# Reshaping an antibody Fv against a PhoU domain-containing protein

A cysteine, flanked by a methionine and a glutamate, lies in the helical binding site of our target, a PhoU domain-containing protein from Dictyobacter. The binder is an antibody Fv.

Target: MAGSQVAVLRQQIESICFSMNRGLSGLASGTARHTFIVHKHMELQSAQEQLAHVIGDEKSIVTMCEIYERSVVDG

Starting Fv: VH: QVQLQESGPGLVKPSETLSLTCAVSGYSILEPVSWGWIRQPPGKGLEWIGSILLAIFSKYNPSLKSRVTISVDTSKNQFSLKLSSVTAADTAVYYCAGSRTLRRGFDNWGQGTLVTVSS VL: QSVLTQPPSVSAAPGQKVTISCSGSSSIIGKNYVSWYQQLPGTAPKKLIYDDSKRPSGIPDRFSGSKSGTSATLGITGLQTGDEADYYCGTEEDVFGPVFGGGTKLEIK

Predicted structure:
Amino acid sequence: MAGSQVAVLRQQIESICFSMNRGLSGLASGTARHTFIVHKHMELQSAQEQLAHVIGDEKSIVTMCEIYERSVVDG
Amino acid sequence: QVQLQESGPGLVKPSETLSLTCAVSGYSILEPVSWGWIRQPPGKGLEWIGSILLAIFSKYNPSLKSRVTISVDTSKNQFSLKLSSVTAADTAVYYCAGSRTLRRGFDNWGQGTLVTVSS
Amino acid sequence: QSVLTQPPSVSAAPGQKVTISCSGSSSIIGKNYVSWYQQLPGTAPKKLIYDDSKRPSGIPDRFSGSKSGTSATLGITGLQTGDEADYYCGTEEDVFGPVFGGGTKLEIK
């Protein structure tokens, strides 16, 4: 069975977090870093809102935060 | 290092809105996992008020949820607390705090600011 | 009343050891990591233990944490007068955020 809508949205969140981790590792502090982070947070918000329509607000927030922590904070 | 500083009025009248701001320096408010508000009535324990996760998602203590708003001003690197319809029971030291992880507690705390609710 | 229960106070002499308990439910303590905070008089809380038993950098190894079932324990050995403070356990449920115990006052006599 191909992935579910949940699986697609989780992969989107993972991709955004992976891109964010690379940007945080590669960009010096300053305006470019800030702009990059702001745009990535907007992308995360959009993906989380779509996930919330499928699994509900609480589960979507927990899922997104766990992916974020694994990819950005821990990685 | 990361430093947090609360600011706002120390005296608020009953039924009005308590409003505080936390200025963050040494770290972007967009990078850590969460930023939160905790209060402590004089001589009593700590009570979590609410947090904002990833500068996007707010969680609030269910006992306060109907009266609380936490917001972020990314241009000033600050986050804020509004607590509406205050009573004497809302008199407390208010702390802002930050966490680098979801479920491991708060790493950095402000010094705290006393807010008294009195006529 | 607090979901996490701590004794209101404990006391011990300098150089001795003390334990402070934090009791909760299996859905709270059993499912979630426990943190401990020290609050010296007139100051903000400081994280002392996280992930049940780990110490942040700069916290001496005479502070220890453990967890079993529905109870967590903070241990302090080699007590010093500077350890006189309030101690809070805390944990985070997935949805509701941090929950703190009621606090334990440690007196050094």

Every structure and binding outcome here is computed by a model rather than measured. Numbering runs sequentially along each chain, not by an antibody scheme. Each mutant is built on and compared with the reference, the best design so far.

## Heavy-chain F57Y + T101S + L102P

Heavy-chain F57, in CDR-H2, lies against target Q45, Q48 and M64. In CDR-H3, T101 touches target V73, and L102 meets target C65 and E69. With all three changed, predicted binding is about the same, so the reference stays.

The pose shifts, bringing Y57 onto target I61, V62 and C65, while S101 and P102 only graze the target. Gains and losses may cancel.

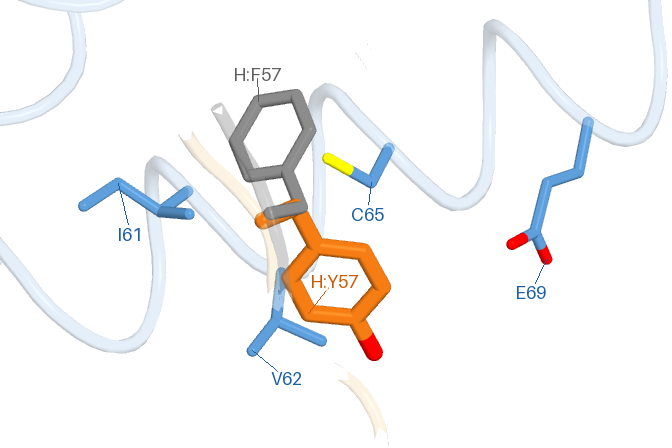
Heavy-chain F57Y near target I61, V62, C65 and E69, with the old binder laid onto the new pose; old side chains are gray, new ones orange and target residues blue. Each close-up shows one of several predicted models, with close polar atoms joined by dashes; the text follows the consensus of the predictions, so the two can differ.

## Heavy-chain L30R + L53V + R103Q

Heavy-chain L30, in CDR-H1, rests on target H34, I37 and H41, with a backbone hydrogen bond to H41. Heavy-chain L53 touches target C65, and R103 has no steady partner. The thing to know about this trio is that it weakens the predicted interaction.

The model cannot place the mutant reliably. Arginine may suit leucine's partly nonpolar patch poorly, but any of the changes could be responsible.

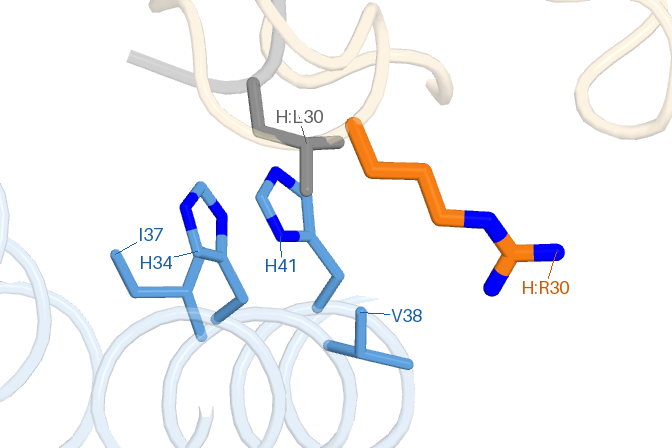
Heavy-chain L30R with target H34, I37, V38 and H41.

## Heavy-chain L53I + L102W

Both of these heavy-chain leucines contact target C65, and L102 also reaches target E69. For the binder carrying L53I + L102W, predicted association is favored over the reference, and both changes are carried forward.

Heavy-chain W102 covers target C65 and hydrogen-bonds to E69, while I53 only brushes target I61 and C65. Tryptophan offers a broad nonpolar face and a ring NH, which plausibly suits a cysteine bordered by acids.

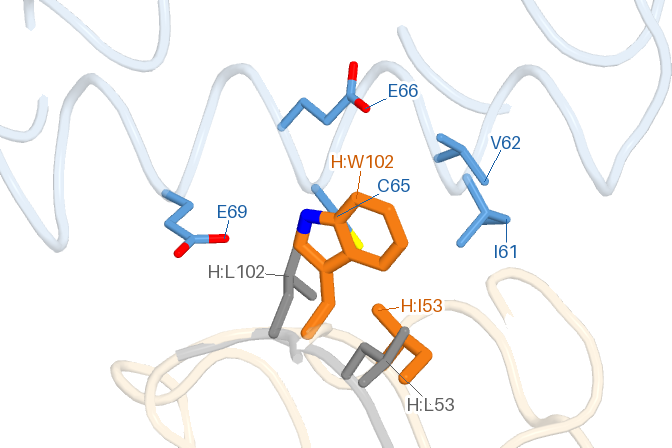
Heavy-chain L102W and L53I with target I61, V62, C65, E66 and E69.

## Heavy-chain W102L

This change puts leucine back in place of the ring that contacts target C65 and E69, leaving heavy-chain I53 as it is. What W102L does, basically, is reduce predicted binding.

No dependable pose emerges. Since only one residue differs, the tryptophan evidently matters, and I53 does not deliver the earlier gain alone.

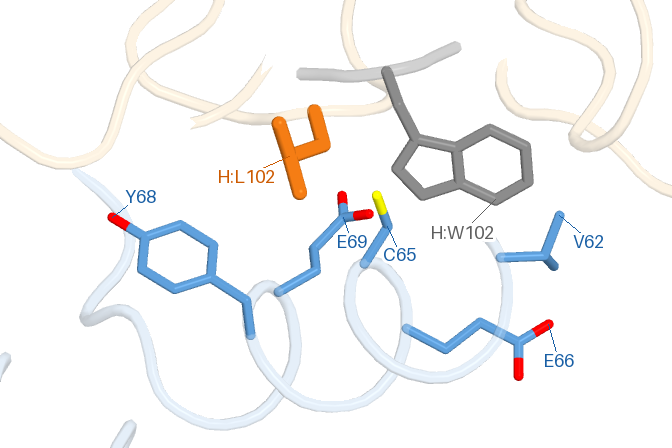
Heavy-chain W102L with target V62, C65, E66, Y68 and E69.

## Heavy-chain L54T + R100N

Heavy-chain L54 sits against target M64 and Y68, and its backbone hydrogen-bonds to target H41. Heavy-chain R100 just skims target V73. In the model, L54T + R100N strongly disfavors complex formation.

The pose is uncertain. Threonine may be too short and polar for the methionine and tyrosine surface, though R100N could contribute.

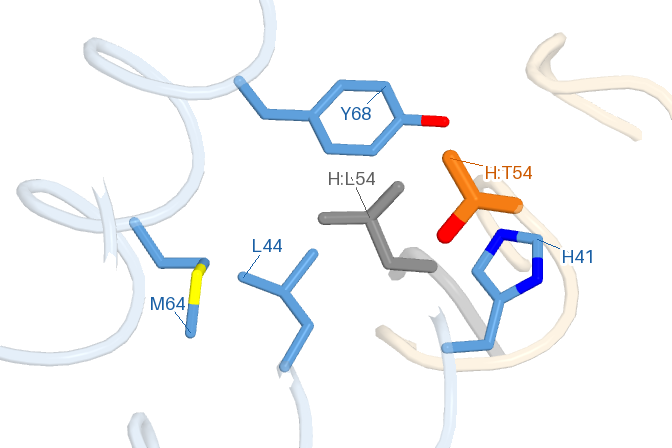
Heavy-chain L54T with target H41, L44, M64 and Y68.

## Heavy-chain L30S + L54N + I56S

In the reference, heavy-chain L30 touches target I37, V38 and H41, L54 meets target H41, M64 and Y68, and I56 lies along target H41, Q45 and M64. Changing all three makes predicted binding much weaker.

Again the model settles on no clear pose. Small polar residues probably strip away the nonpolar cover around target H41, although their separate effects are unknown.

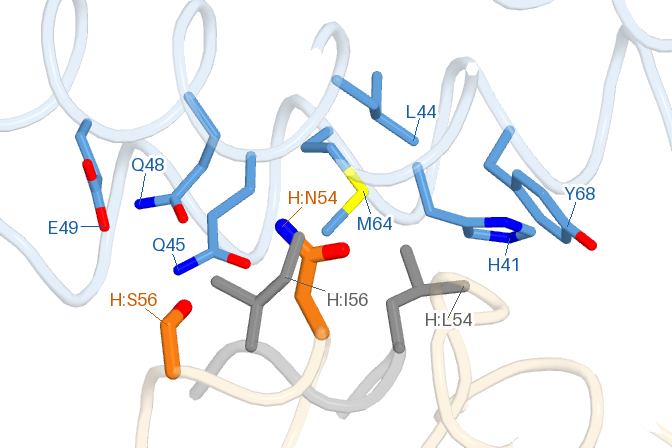
Heavy-chain L54N and I56S with target H41, L44, Q45, Q48, E49, M64 and Y68.

## Heavy-chain L54F + F57Y + T101L

Heavy-chain L54 still contacts target H41, M64 and Y68, while F57 now rests on target I61 and T101 on target E69. The predicted outcome of changing them together is a large improvement, and this mutant becomes the reference.

Heavy-chain F54 keeps the backbone bond and old packing, adding target L44 and C65. Y57 spreads over target D57, E58 and I61, L101 reaches target V72, and unchanged P32 settles on target M20 and Y68. Phenylalanine may fill a hydrophobic hollow more completely, but the credit belongs to the set.

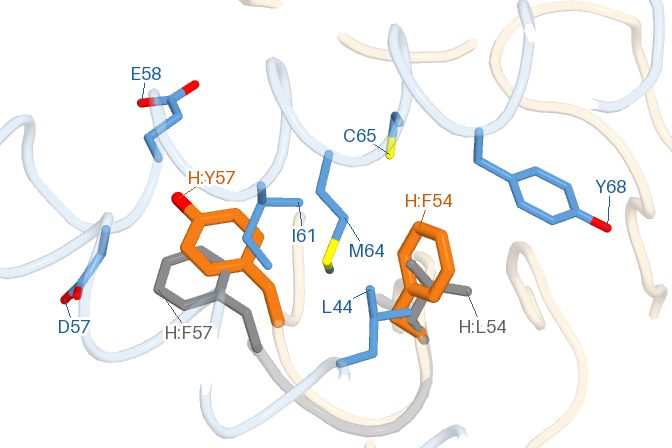
Heavy-chain L54F and F57Y with target L44, D57, E58, I61, M64, C65 and Y68.

## Heavy-chain S28A + L30I + R100K

Heavy-chain S28 and R100 lightly touch target I37 and Y68, respectively, and L30 leans on target V38 and H41. These conservative changes weaken the predicted interaction.

Heavy-chain I30 adds target I37, but A28 and K100 have no steady partners, and F54 loses target C65. With contacts both gained and lost, the cause is unclear.

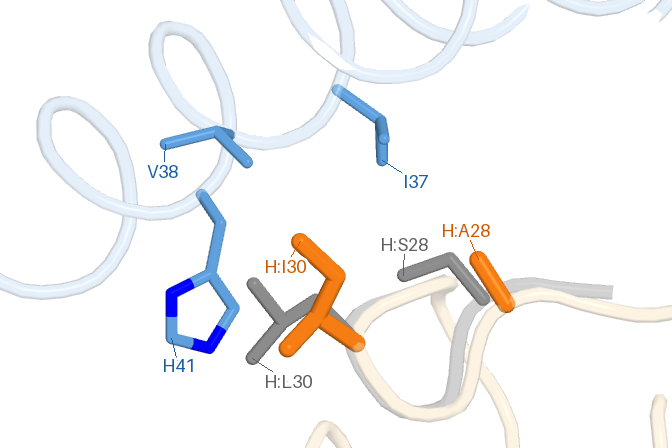
Heavy-chain L30I and S28A with target I37, V38 and H41.

## Heavy-chain S28F

Here a large ring replaces the serine that grazes target I37. For the binder carrying S28F, predicted association is on par with the reference, and the change is not kept.

Heavy-chain F28 lies across target H34, I37 and V38, while F54 loses target L44. Extra packing at the edge may be offset by a looser center.

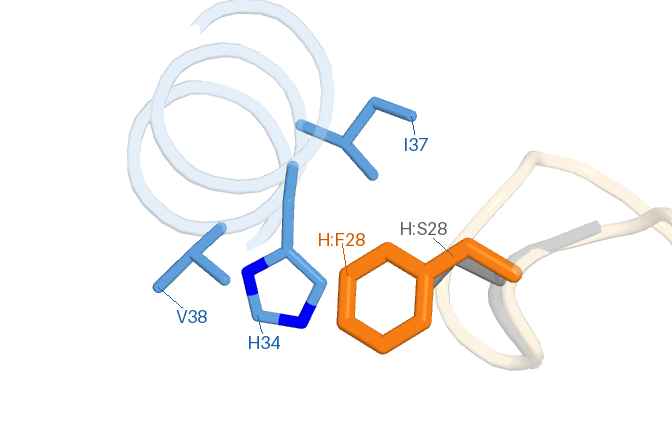
Heavy-chain S28F with target H34, I37 and V38.

## Light-chain G97N

Light-chain G97, in CDR-L3, makes no lasting contact with the target. What G97N does is boost predicted binding, giving a new reference.

N97 has no steady target partner either. However, light-chain V95 now touches target E58, heavy-chain Y57 hydrogen-bonds to that same glutamate, and heavy-chain W102 reaches target E66. Replacing flexible glycine may steady the loop and position its neighbors.

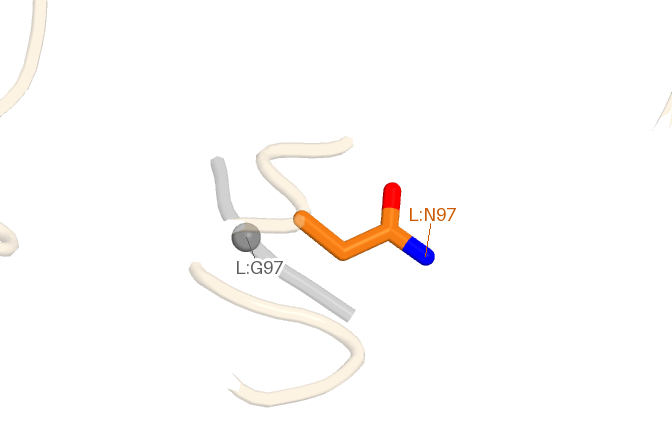
Light-chain G97N, with no target residue close enough to be drawn.

## Heavy-chain W102L in the G97N background

Heavy-chain W102 now spans target V62, C65 and E66. Judging by the model, returning it to leucine likely disfavors complex formation.

L102 keeps target C65 and forms a backbone hydrogen bond to E69, but misses V62 and E66. Heavy-chain R104 also loses its salt bridge to target E69. The tryptophan's breadth seems to be what counts.

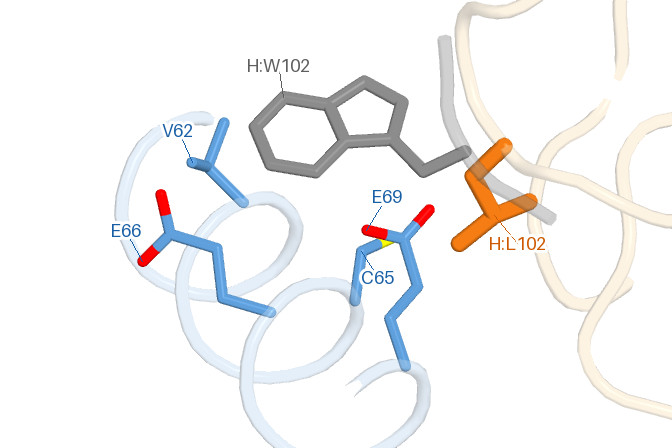
Heavy-chain W102L with target V62, C65, E66 and E69.

## Heavy-chain E31I + K59T + W102V

Heavy-chain E31 forms a salt bridge with target R33 and touches I37. Heavy-chain K59 pairs with target E58, and W102 covers target V62, C65 and E66. Changing all three makes predicted binding weaker.

Heavy-chain I31 finds target L24 and I37, T59 has no steady contact, and V102 holds only target C65 and a backbone bond to E69. Losing the charge pairs and the large ring probably outweighs the new packing.

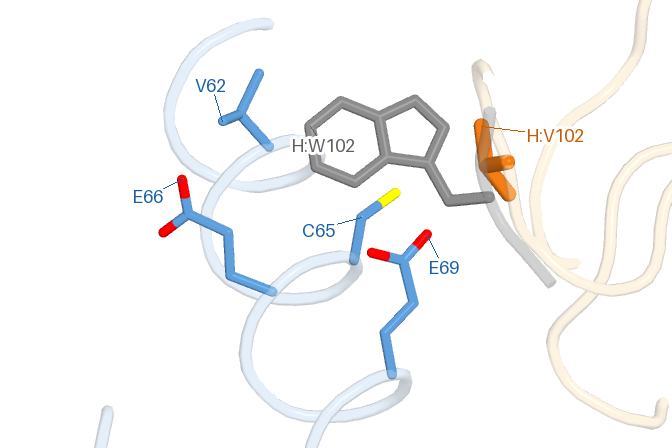
Heavy-chain W102V with target V62, C65, E66 and E69.

## Heavy-chain L30Q + light-chain F96L

Heavy-chain L30 contacts target V38 and H41, while light-chain F96 stretches over target E58, I61, V62 and C65. When both are changed, the predicted outcome is a decline.

Heavy-chain Q30 retains only target H41, and light-chain L96 only target E58 and V62. Heavy-chain Y57 loses its hydrogen bond too. Either change could cost nonpolar coverage.

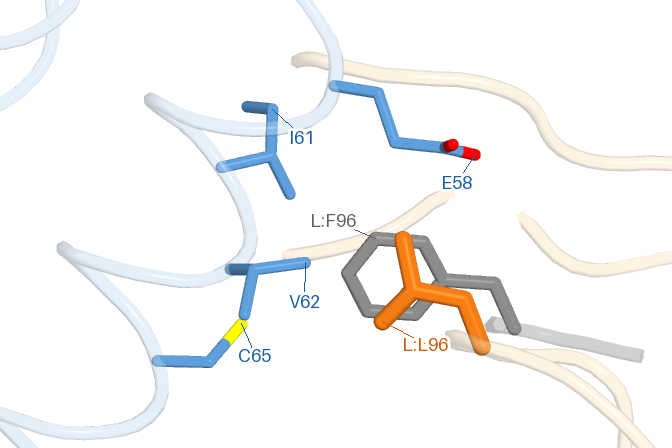
Light-chain F96L with target E58, I61, V62 and C65.

## Heavy-chain S28R + L30V + A55Y

Heavy-chain S28 and A55 sit at the margins of target I37 and H41, respectively, with L30 on target V38 and H41. This combination greatly weakens the predicted interaction.

Heavy-chain R28 hydrogen-bonds to target H34, V30 bonds to target H41 through its backbone, and Y55 presses on target H41 and Q45. Yet heavy-chain F54 and I56 lose their hold on that histidine, and E31 loses its salt bridge. The added bulk may displace more valuable contacts.

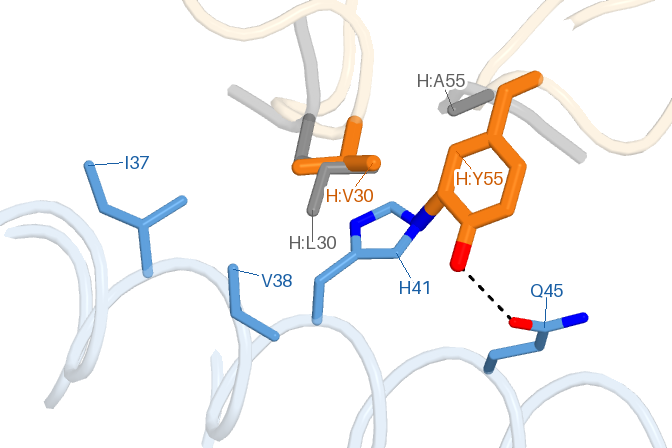
Heavy-chain L30V and A55Y with target I37, V38, H41 and Q45.

## Heavy-chain Y57G

Heavy-chain Y57 lies over target D57, E58 and I61 and hydrogen-bonds to E58. With glycine there, predicted association is disfavored relative to the reference.

G57 makes no steady contact, and the pose shifts enough that heavy-chain L30 leaves target V38 and H41. The ring probably helps orient the Fv, though the value of its hydroxyl alone remains unsettled.

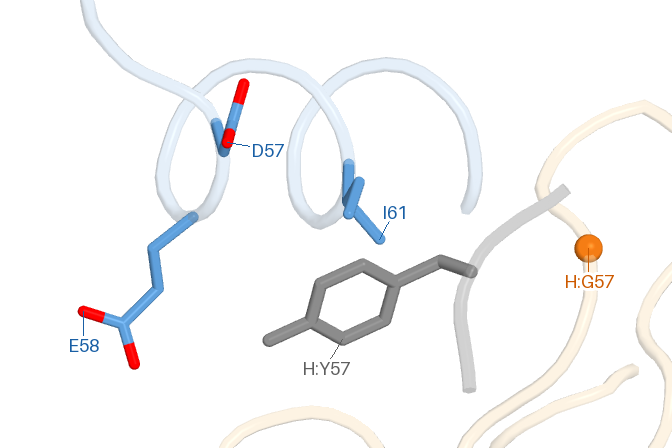
Heavy-chain Y57G with target D57, E58 and I61.

## Heavy-chain L30S + P32G + W102F

Heavy-chain L30 meets target V38 and H41, P32 meets target M20 and Y68, and W102 meets target V62, C65 and E66. What these changes do together is sharply reduce predicted binding.

Heavy-chain S30 keeps only target H41, G32 loses contact, and F102 covers target C65, E66 and E69. Less packing and a floppier CDR-H1 are plausible causes, so phenylalanine cannot be judged separately.

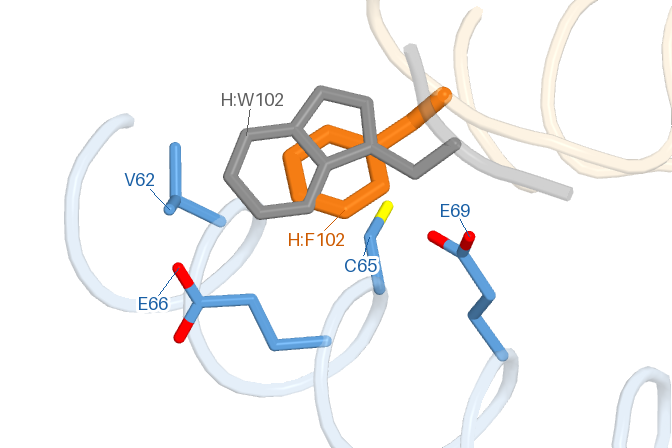
Heavy-chain W102F with target V62, C65, E66 and E69.

## The resulting design

The best design carries heavy-chain L53I + L54F + F57Y + T101L + L102W and light-chain G97N. It is predicted to bind far better than the start, with a confidently modelled interface.

Its sequence: VH: QVQLQESGPGLVKPSETLSLTCAVSGYSILEPVSWGWIRQPPGKGLEWIGSIIFAIYSKYNPSLKSRVTISVDTSKNQFSLKLSSVTAADTAVYYCAGSRLWRRGFDNWGQGTLVTVSS VL: QSVLTQPPSVSAAPGQKVTISCSGSSSIIGKNYVSWYQQLPGTAPKKLIYDDSKRPSGIPDRFSGSKSGTSATLGITGLQTGDEADYYCGTEEDVFNPVFGGGTKLEIK

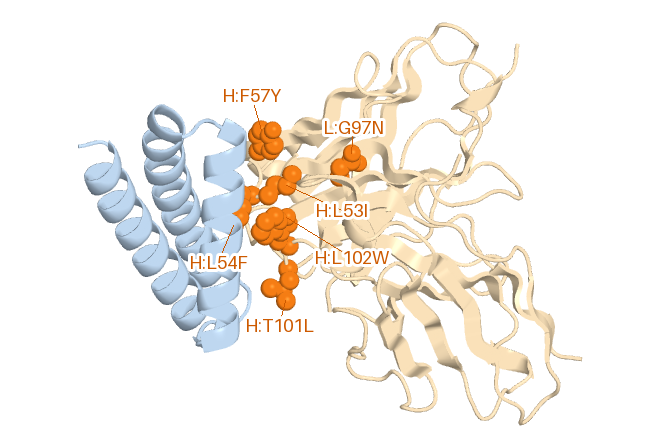
The whole final complex, with the target pale blue, the binder pale orange and side chains that differ from the start as orange spheres.

## What this target wants

The predictions favor aromatic side chains around target C65: heavy-chain F54 toward target L44, M64 and Y68, heavy-chain W102 over target V62 and E66, and light-chain F96 and heavy-chain Y57 by target E58 and I61. Single changes support W102 and Y57, along with an indirect role for light-chain N97. The evidence for the other residues comes from combinations and contacts.

Around this core, the modelled interface uses nonpolar heavy-chain L30 and I56 on target H41, P32 on target M20 and Y68, and L101 on target V72. Heavy-chain E31, K59 and R104 complement the charges of target R33, E58 and E69, respectively.

The predictions argue against shrinking the central rings, putting polar residues at heavy-chain 30, 54 or 56, and crowding target H41. Extra contacts offer little predicted benefit when they come at the expense of those already in place.